# Reworking an antibody Fv against a Streptomyces DUF1918 domain-containing protein

The target was a DUF1918 domain-containing protein from Streptomyces, possibly shown as a single domain of it.

Target sequence: MTGGGSGRGEESEEEPPEVAIGSAVRDLRDGRVGDVLDVRPGLVRLRPLCGGREWEAAPDEIRPLTPREQLSARLAAANARSRHPRP

Starting antibody Fv: VH: QVQLQQSGPDVVRPGVSVKISCKGSGYTFTDFAMHWVKQSHAKSLEWIGVIDPEDGRTKYNQKFKGKAAITVDKSSSTAYLELARLTSEDSAIYYCASLMFGSETDYWGQGTSVTVSS VL: DIVLTQSPATLSVTPGDSVSLSCRASQTVDYSLHWYQQKSHESPRLLIKYASTRVSGIPSRFSGSGSGTDFTLSINSVETEDFGMYFCQQSYHLPLTFGAGTKLELK

Here is the predicted structure of the unmutated complex.
């Protein structure tokens, strides 16, 4: 028997990385949306889309926004930006 | 308008389990985590845990590990809290809450009373 | 776990009085401290988020202040509809925790 093929593991099953710098996420603790500024083991630093005070979360406390969420959140942030014109 | 509608009250015997439902409407259910909170007569509010409806990930208050199980059914926009091996200490009002105050405000269900009676 | 200690346990007042409710955290929660009102037979209602931001639709007689470990909810000129329980809640660390509450009641 020569057909003991060890399997056609062309692609190992991997989950994509959860977050990347510059991506938008939602904090499951309080519903805040923020941009990822920095990623370190056990710690993600976040900034509100409309500016403001940065905060930190554990990687398991946040979720990347879906494409629909991201479009909606970026639009809402752009509308809020029109309320803060530069002097 | 956001609404969280919970299942009706339960009176149960010690040692059995109960499953409480919380149906969300008026928002995109999978966008916001669902929290569960216990309020006993003599005690303040206690956070039980949270589920992310998008991926089913949960986090629990250590006090409720082994007691509580939180699940969702995305197709019906419904979250569930199951309480196992009930004792009189489990008699309380249980709330679901979508904590959105990082974006706007939060929303709470009307509460579900569980009474454990021998 | 972050413990939130509310004081006093009970405030007995007449309508028109101004009051302050205290919430002290066992460690810093920065400004991630929120205030709820709960009337008899009702769900909690968010009044103030992030220490001082009044939620839309909440009367201006409610205000919040503080950061870190010491927080205050102020009610200027209490109205009869304000009687009930008031809880603070922190979202800085899991598990989320609540204070034991202050009961605001008619004198």
């Amino acid at each position: 028997m020569t057909g003991g093929g060890s399997g056609r593991g062309e692609e190992s099953e991997e989950e994509p990385p959860e977050v990347a710098i510059g991506s938008a996420v939602r904090d499951l603790r309080d519903g805040r949306v923020g941009d990822v500024l920095d990623v370190r083991p056990g710690l993600v630093r976040l900034r509100p889309l409309c500016g403001g005070r940065e905060w930190e979360a554990a990687p398991d406390e946040i979720r990347p926004l879906t494409p629909r969420e991201q479009l909606s959140a970026r639009l809402a942030a752009a509308n809020a930006r029109s309320r803060h014109p530069r002097p | 308008q956001v609404q969280l509608q919970q299942s009706g009250p339960d009176v149960v015997r010690p040692g059995v389990s109960v499953k409480i439902s919380c149906k969300g409407s008026g928002y995109t259910f999978t966008d916001f985590a669902m929290h569960w909170v216990k309020q006993s007569h003599a005690k303040s509010l206690e956070w039980i845990g949270v589920i992310d409806p998008e991926d089913g990930r949960t986090k629990y208050n250590q006090k409720f590990k082994g007691k509580a199980a939180i699940t969702v059914d995305k197709s019906s926009s419904t979250a569930y809290l199951e309480l196992a091996r009930l004792t009189s200490e489990d008699s309380a009002i249980y709330y679901c809450a979508s904590l959105m105050f990082g974006s706007e405000t939060d929303y709470w269900g009307q509460g579900t009373s569980v009474t454990v009676s021998s | 776990d972050i413990v939130l200690t509310q004081s006093p346990a009970t405030l007995s007042v007449t309508p028109g009085d101004s009051v302050s409710l205290s919430c002290r955290a066992s460690q810093t929660v920065d400004y991630s401290l929120h205030w709820y009102q709960q009337k008899s037979h009702e769900s909690p209602r968010l009044l103030i988020k992030y220490a001082s931001t009044r939620v839309s639709g909440i009367p201006s007689r409610f205000s919040g202040s503080g950061s870190g470990t010491d927080f205050t909810l102020s009610i200027n000129s209490v109205e009869t509809e304000d009687f009930g329980m008031y809880f603070c809640q922190q979202s800085y660390h899991l598990p989320l925790t609540f204070g034991a509450g202050t009961k605001l009641e008619l004198k």

VH and VL are each numbered sequentially along the chain shown. The structures and binding effects described here all came from computation; none was measured.

## L94M in VL

The thing to know about L94M is that it was predicted to strengthen the interaction with the target. Residue 94 sits in CDR-L3, where the parent's Leu94 packed on the target's Arg29 and Glu61. Met94 kept both contacts, added packing on the target's Leu28, and made a hydrogen bond to Glu61 through its own backbone. Methionine is long, flexible and nonpolar, which probably helped it reach the extra leucine. The substitution was carried forward, so the parent now had Met94.

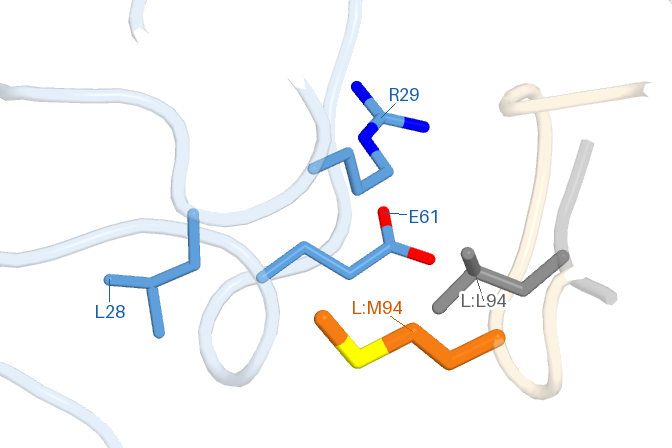
Close-up of L94M in VL, with the old side chain gray, the new one orange and the target's Leu28, Arg29 and Glu61 blue. Throughout, dashed lines are the polar contacts of just the one model drawn; some don't hold up in repeat predictions, and the text doesn't count them.

## F101G in VH

If F101G were made, binding of this binder to the target would probably be compromised. Phe101, in CDR-H3, packed on the target's Asp30 and shared a backbone-to-backbone hydrogen bond with it. Gly101 made only marginal contact with Asp30, Gly31 and Arg32, and the neighboring VH Gly102 lost its own backbone hydrogen bond to Asp30. Glycine has no side chain to pack and gives a loop more freedom, which may be why this stretch let go of Asp30. The parent kept Phe101.

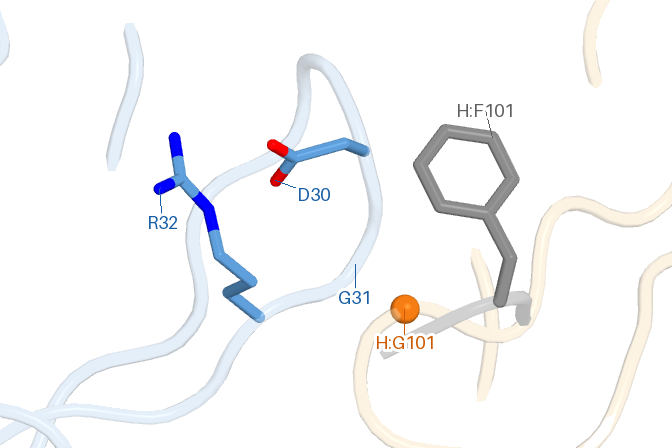
Close-up of F101G in VH, with the old binder laid onto the new pose and the target's Asp30, Gly31 and Arg32 shown.

## R57E in VH with Y50Q/Y92N in VL

The likely effect of R57E/Y50Q/Y92N is that binding gets much weaker, according to the prediction. In the parent, the side chain of VH Arg57 (CDR-H2) hydrogen-bonded to the backbone of the target's Ile62. VL Tyr50 (CDR-L2) hydrogen-bonded to Asp30 and Arg32 and packed on Arg32, while VL Tyr92 (CDR-L3) used its backbone to hold Arg29.

The triple variant docked differently. Glu57 had no lasting contact, Gln50 packed on the target's Gly22, and the backbone of Asn92 bonded to Arg81 instead. Replacing a positive charge with a negative one and removing two aromatic rings could all have contributed, but this trial cannot separate them. All three substitutions were dropped.

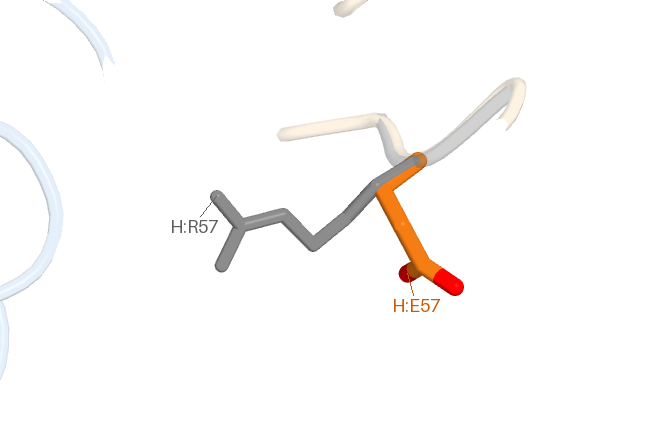
Close-up of R57E in VH, with the old binder laid onto the new pose and no target residue near enough to be drawn.

## R57Q in VH

The way I see it, R57Q is a serious loss for binding, at least as predicted. This trial changed Arg57 alone. Gln57 lost the side-chain hydrogen bond to the backbone of Ile62 and found no stable replacement. The binder also shifted, and three other VH contacts went: the Asp31 salt bridge with the target's Arg68, the Lys59 salt bridge with Asp60, and Glu54's packing on Thr66. Glutamine is shorter than arginine and uncharged, so it probably could not do the same job. Arg57 stayed in the parent.

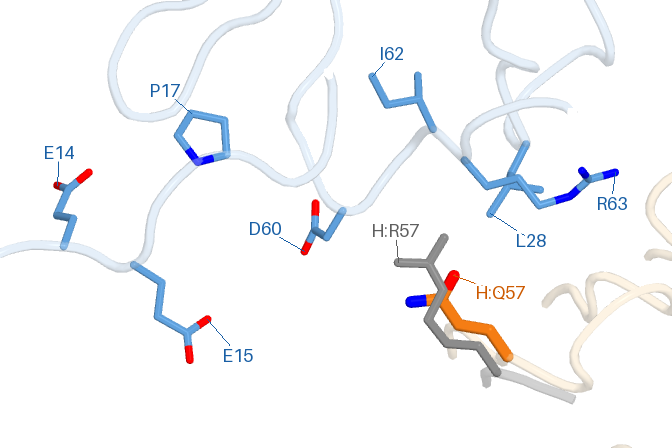
Close-up of R57Q in VH, with target residues including Pro17, Asp60, Ile62 and Arg63 shown.

## L96D in VL

The thing to know about L96D is that it was predicted to weaken the interaction with the target severely. Leu96, in CDR-L3, made only slight contact with the target's Arg29, and so did Asp96. An acid beside an arginine might even have been expected to help, so the contacts do not explain the size of this loss. The parent kept Leu96.

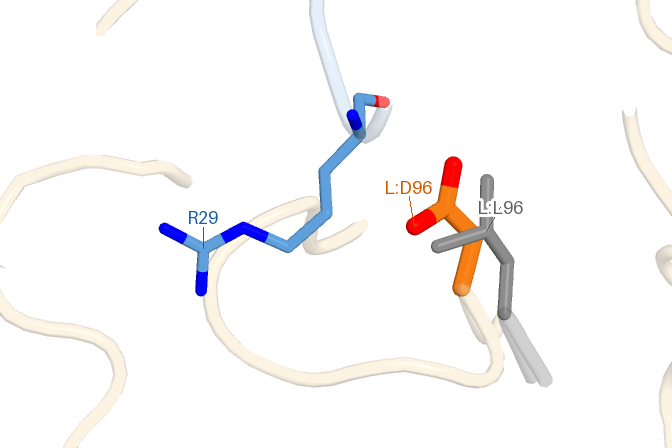
Close-up of L96D in VL, with the target's Arg29 shown.

## T58Y in VH

If T58Y were made, the prediction is that binding would be badly compromised. Thr58, in CDR-H2, had no lasting contact with the target in the parent. With Tyr58, the modelling did not settle on a placement that could be trusted, so there were no new contacts to interpret and the cause remains open. Thr58 was retained.

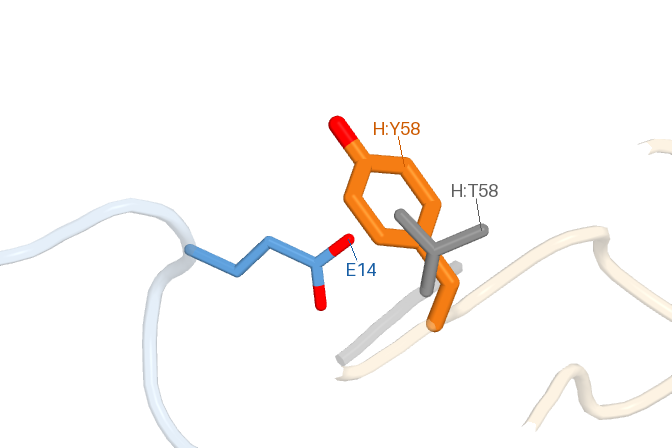
Close-up of T58Y in VH, with the variant laid onto the earlier design's pose and the target's Glu14 shown.

## K59E in VH

The likely effect of K59E is that binding gets much weaker, again by prediction. Lys59, in CDR-H2, formed a salt bridge with the target's Asp60. Glu59 could not, and in a different pose it hydrogen-bonded to and packed on Asn79. Two acids repel each other, which probably drove Glu59 away from Asp60. The parent kept Lys59.

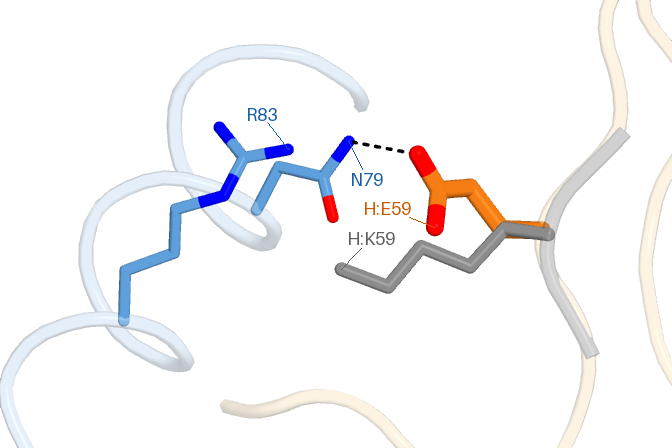
Close-up of K59E in VH, with the old binder laid onto the new pose and the target's Asn79 and Arg83 shown.

## T28I in VH

The way I see it, T28I is a gain for binding, as far as the prediction goes. Thr28, in CDR-H1, made only glancing contact with the target's Arg68, whereas Ile28 packed against it. Isoleucine is larger and more nonpolar than threonine, so it probably covered the hydrocarbon part of the arginine better. Ile28 joined Met94 in the parent.

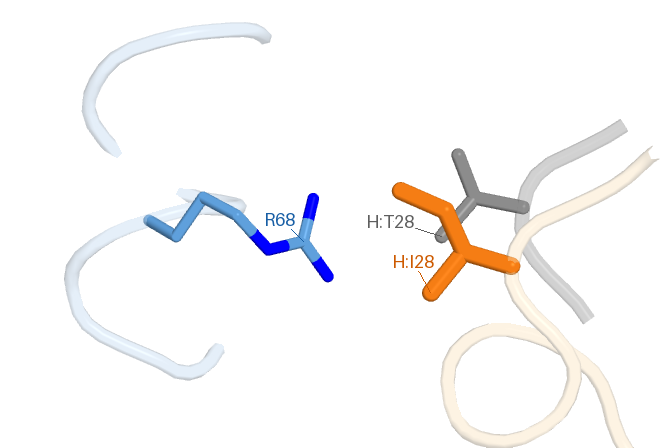
Close-up of T28I in VH, with the target's Arg68 shown.

## F101G in VH, on the new parent

The thing to know about F101G in this background is that it was predicted to weaken the interaction with the target. Phe101 still packed on Asp30 and held it backbone to backbone. Gly101 gave up both contacts, and its backbone hydrogen-bonded to the target's Arg26 instead. VL Met94 also lost its packing on Glu61. As before, the missing side chain and a looser loop are the likeliest reasons. Phe101 stayed.

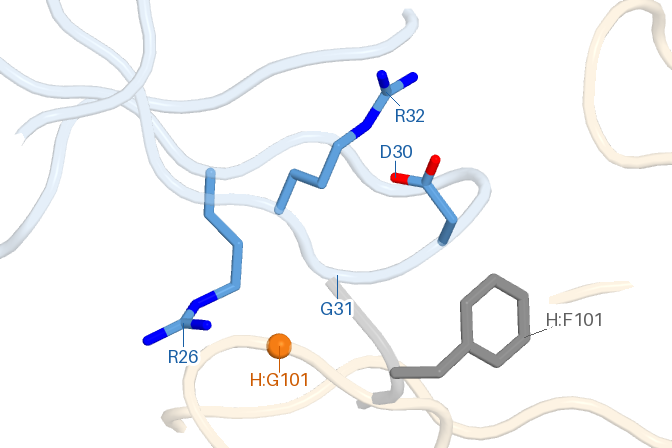
Close-up of F101G in VH, with the old binder laid onto the new pose and the target's Arg26, Asp30, Gly31 and Arg32 shown.

## F32Y/F101G in VH with S91L in VL

If F32Y/F101G/S91L were made, binding of this binder to the target would probably be improved. VH Tyr32 (CDR-H1) packed on the target's Arg26 and Gly31, just as Phe32 had. Gly101 lost the phenyl packing but this time kept the backbone-to-backbone hydrogen bond with Asp30. In CDR-L3, Ser91 had made only light contact with Arg29 and Asp30, while Leu91 gained a backbone hydrogen bond to Arg29. The side chain of VH Arg57 also bonded to the backbone of Asp60.

F101G alone had been predicted to hurt twice, so one or both partners presumably compensated; which one was not tested. All three substitutions entered the parent.

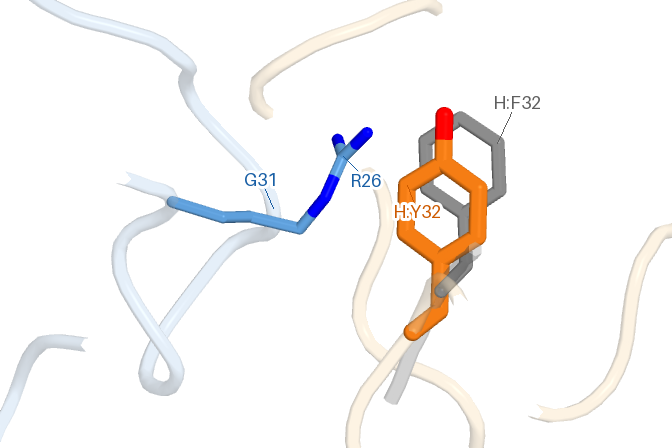
Close-up of F32Y in VH, with the target's Arg26 and Gly31 shown.

## L99P in VH

The likely effect of L99P is that binding gets stronger, in the model's estimate. Leu99, in CDR-H3, made only weak contact with the target's Arg29, Asp30 and Gly31, while Pro99 packed on Asp30. Elsewhere the changes were mixed: VH Arg57 gained packing on Pro17 but lost its hydrogen bond to the backbone of Asp60, and VH Lys65 stopped packing on Glu11. Proline is rigid, which may have steadied a loop that now contained Gly101. Pro99 was carried forward.

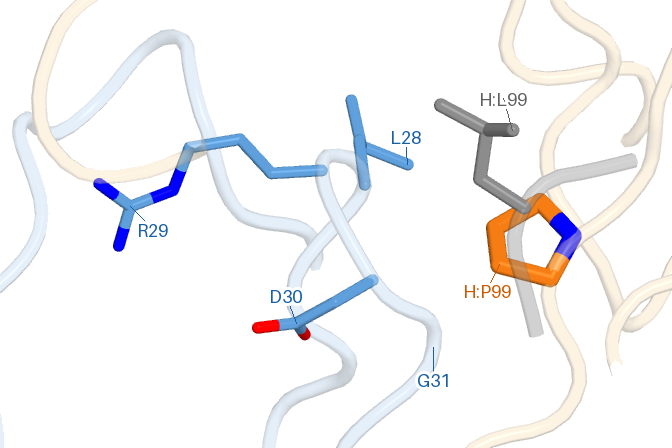
Close-up of L99P in VH, with the target's Leu28, Arg29, Asp30 and Gly31 shown.

## A33I in VH

The way I see it, A33I is a heavy loss for binding by prediction. Ala33, in CDR-H1, packed on the target's Leu28. Ile33 touched more, adding Asp30 and Gly31, yet the binder shifted. VH Ile28 came off Arg68, and VH Asp31 lost both its backbone hydrogen bond to Arg63 and its packing on Glu69. The new contacts, including a hydrogen bond from the His35 side chain to the backbone of Arg29, did not make up for this. The extra bulk probably forced the shift. Ala33 stayed.

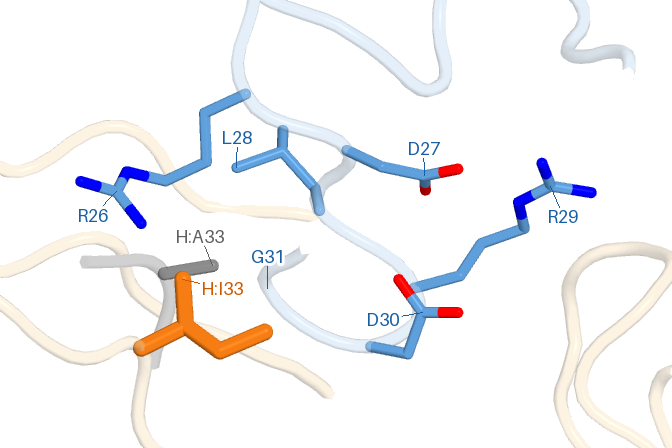
Close-up of A33I in VH, with target residues including Leu28, Asp30 and Gly31 shown.

## A33V in VH with Y31L/Y50L in VL

The thing to know about A33V/Y31L/Y50L is that it was predicted to weaken the interaction with the target severely. Val33 still packed on Leu28, and VL Leu31 (CDR-L1) still packed on the target's Arg53, as Tyr31 had. Leu50, however, lost Tyr50's hydrogen bonds to Asp30 and Arg32 and kept only packing on Arg32. The pose shifted, and VH Lys59 no longer packed on Asp60. Leucine cannot form side-chain hydrogen bonds, a plausible part of the loss, though the three changes were not separated. None was kept.

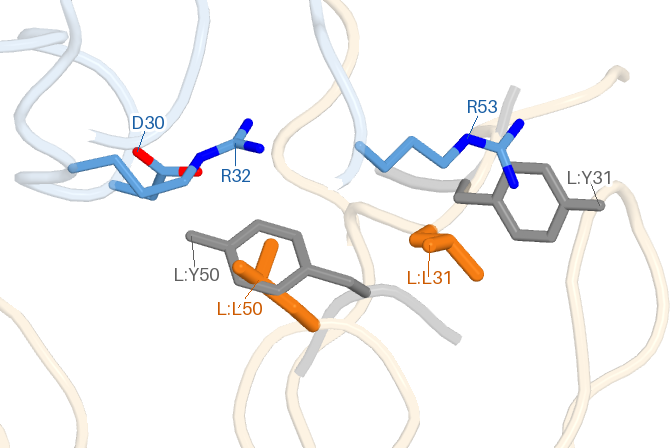
Close-up of Y31L and Y50L in VL, with the target's Asp30, Arg32 and Arg53 shown.

## H35Y in VH

If H35Y were made, binding would, by prediction, be severely compromised. The His35 side chain, in CDR-H1, hydrogen-bonded to the backbone of the target's Leu28 and packed on Arg29. Tyr35 kept only a slight contact with Arg29. VL Leu91 also lost its backbone hydrogen bond to Arg29, while VL Met94 gained packing on Leu28. Tyrosine can hydrogen-bond too, so its larger size is the likelier problem. His35 stayed.

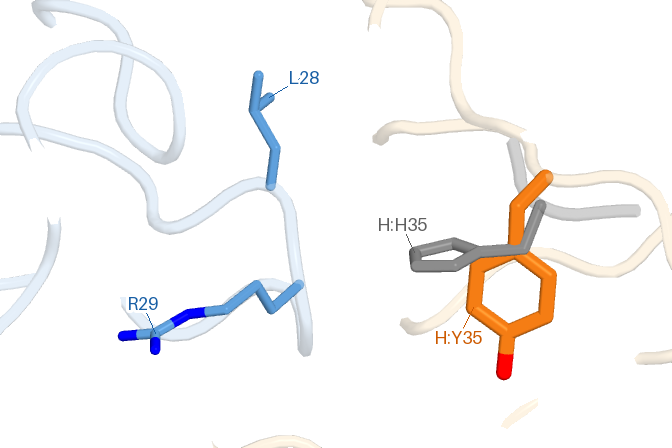
Close-up of H35Y in VH, with the target's Leu28 and Arg29 shown.

## V50M/T58R in VH with L96I in VL

The likely effect of V50M/T58R/L96I is that binding gets neither stronger nor weaker, as predicted. VH Met50 (CDR-H2) packed on Leu28, which Val50 had only grazed, and Arg58 packed on the target's Gly9 and Glu10. VH Tyr60 and Thr71 also picked up contacts with Gly9 and Gly7. Against that, VL Ile96 touched Arg29 less than Leu96 had, VH Asp52 lost packing on Arg63, and VH Arg57 lost Pro17. The gains and losses may simply have offset each other. The parent was left unchanged.

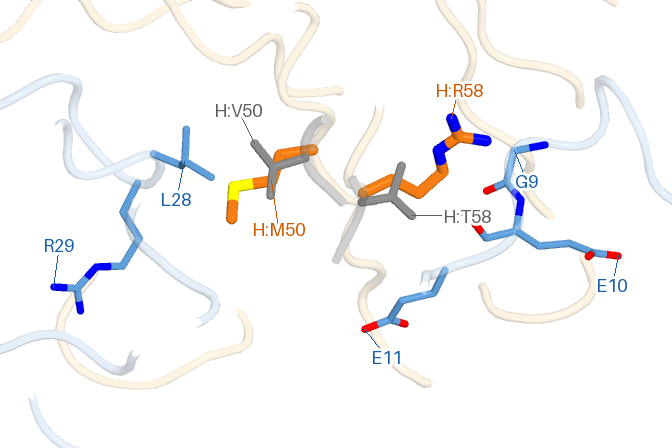
Close-up of V50M and T58R in VH, with the target's Gly9, Glu10, Glu11, Leu28 and Arg29 shown.

## Y31Q in VL

The way I see it, Y31Q is a non-event for binding, as computed. Tyr31 packed on the target's Arg53, and Gln31 hydrogen-bonded to it instead. One polar contact probably stood in for one aromatic contact. The parent kept Tyr31.

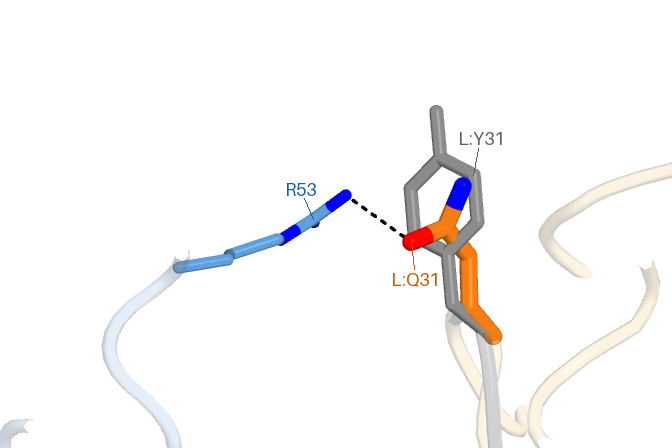
Close-up of Y31Q in VL, with the target's Arg53 shown.

## A33W/E54R in VH with Y50R in VL

The thing to know about A33W/E54R/Y50R is that it was predicted to weaken the interaction with the target. Trp33 packed on Leu28 and Arg63. VH Arg54 (CDR-H2) formed a salt bridge with the target's Glu69 but sat close to Arg63, and VL Arg50 paired with Asp30 but crowded Arg32. The pose shifted, costing VH His35 its packing on Arg29, Asp52 its packing on Leu28 and Arg57 its packing on Pro17. Repulsion between arginines probably undercut the new salt bridges, though no single change can be blamed. All three were dropped.

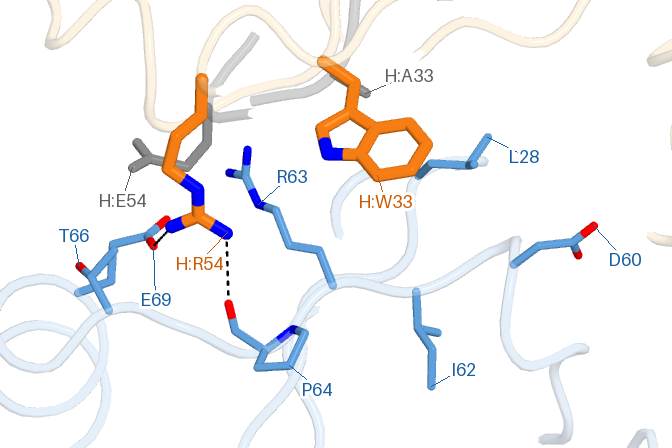
Close-up of A33W and E54R in VH, with target residues including Leu28, Arg63, Thr66 and Glu69 shown.

## The final design

The best design overall was the parent that emerged from L99P. It carried T28I/F32Y/L99P/F101G in VH and S91L/L94M in VL, and was predicted to bind far better than the starting Fv.

Final antibody Fv: VH: QVQLQQSGPDVVRPGVSVKISCKGSGYIFTDYAMHWVKQSHAKSLEWIGVIDPEDGRTKYNQKFKGKAAITVDKSSSTAYLELARLTSEDSAIYYCASPMGGSETDYWGQGTSVTVSS VL: DIVLTQSPATLSVTPGDSVSLSCRASQTVDYSLHWYQQKSHESPRLLIKYASTRVSGIPSRFSGSGSGTDFTLSINSVETEDFGMYFCQQLYHMPLTFGAGTKLELK

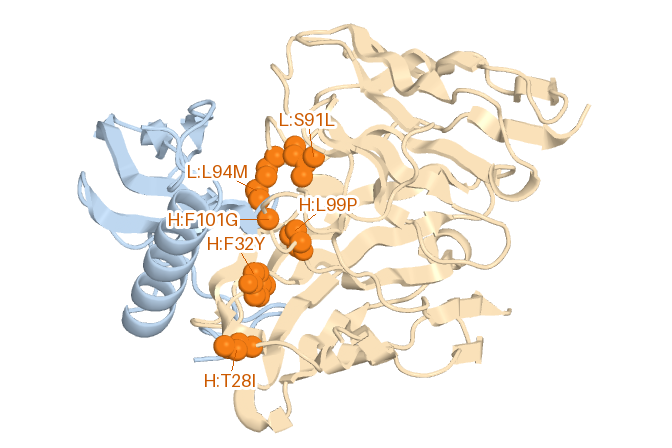
The whole final complex, with the target pale blue, the binder pale orange and the side chains that differ from the start shown as orange spheres.

## What this target wants from a binder

The predictions favor a binder that matches the target's mixed charges. In VH CDR-H2, Lys59 should stay positive to face Asp60, and Arg57 should stay arginine, since glutamine alone was costly. VH Asp31 and Asp52 form salt bridges with Arg68 and Arg63; neither was varied, but acids suit that basic patch.

Near Leu28, the predictions favor a compact fit. VH His35 should keep its side-chain hydrogen bond to the Leu28 backbone, and position 33 should stay small: isoleucine alone was harmful, and valine and tryptophan appeared only in losing combinations. Nonpolar side chains did well at the edges, with Ile28 in VH on Arg68 and Met94 in VL across Arg29 and Glu61.

Asp30 is best held by the CDR-H3 backbone and by VL Tyr50. Pro99 helped there, but Gly101 is advisable only alongside Tyr32 and Leu91, since alone it was unfavorable. Tyr50 looks worth keeping for its hydrogen bonds to Asp30 and Arg32, although every replacement was tested in company. VL position 31 is more forgiving, as glutamine served as well as tyrosine.

The predictions advise against an acid at VL 96 and tyrosine at VH 58, for reasons the contacts leave unclear. They also caution against adding arginines beside Arg32 or Arg63, and against judging a substitution by its new contacts alone: Ile33 gained several while the rest of the interface slipped.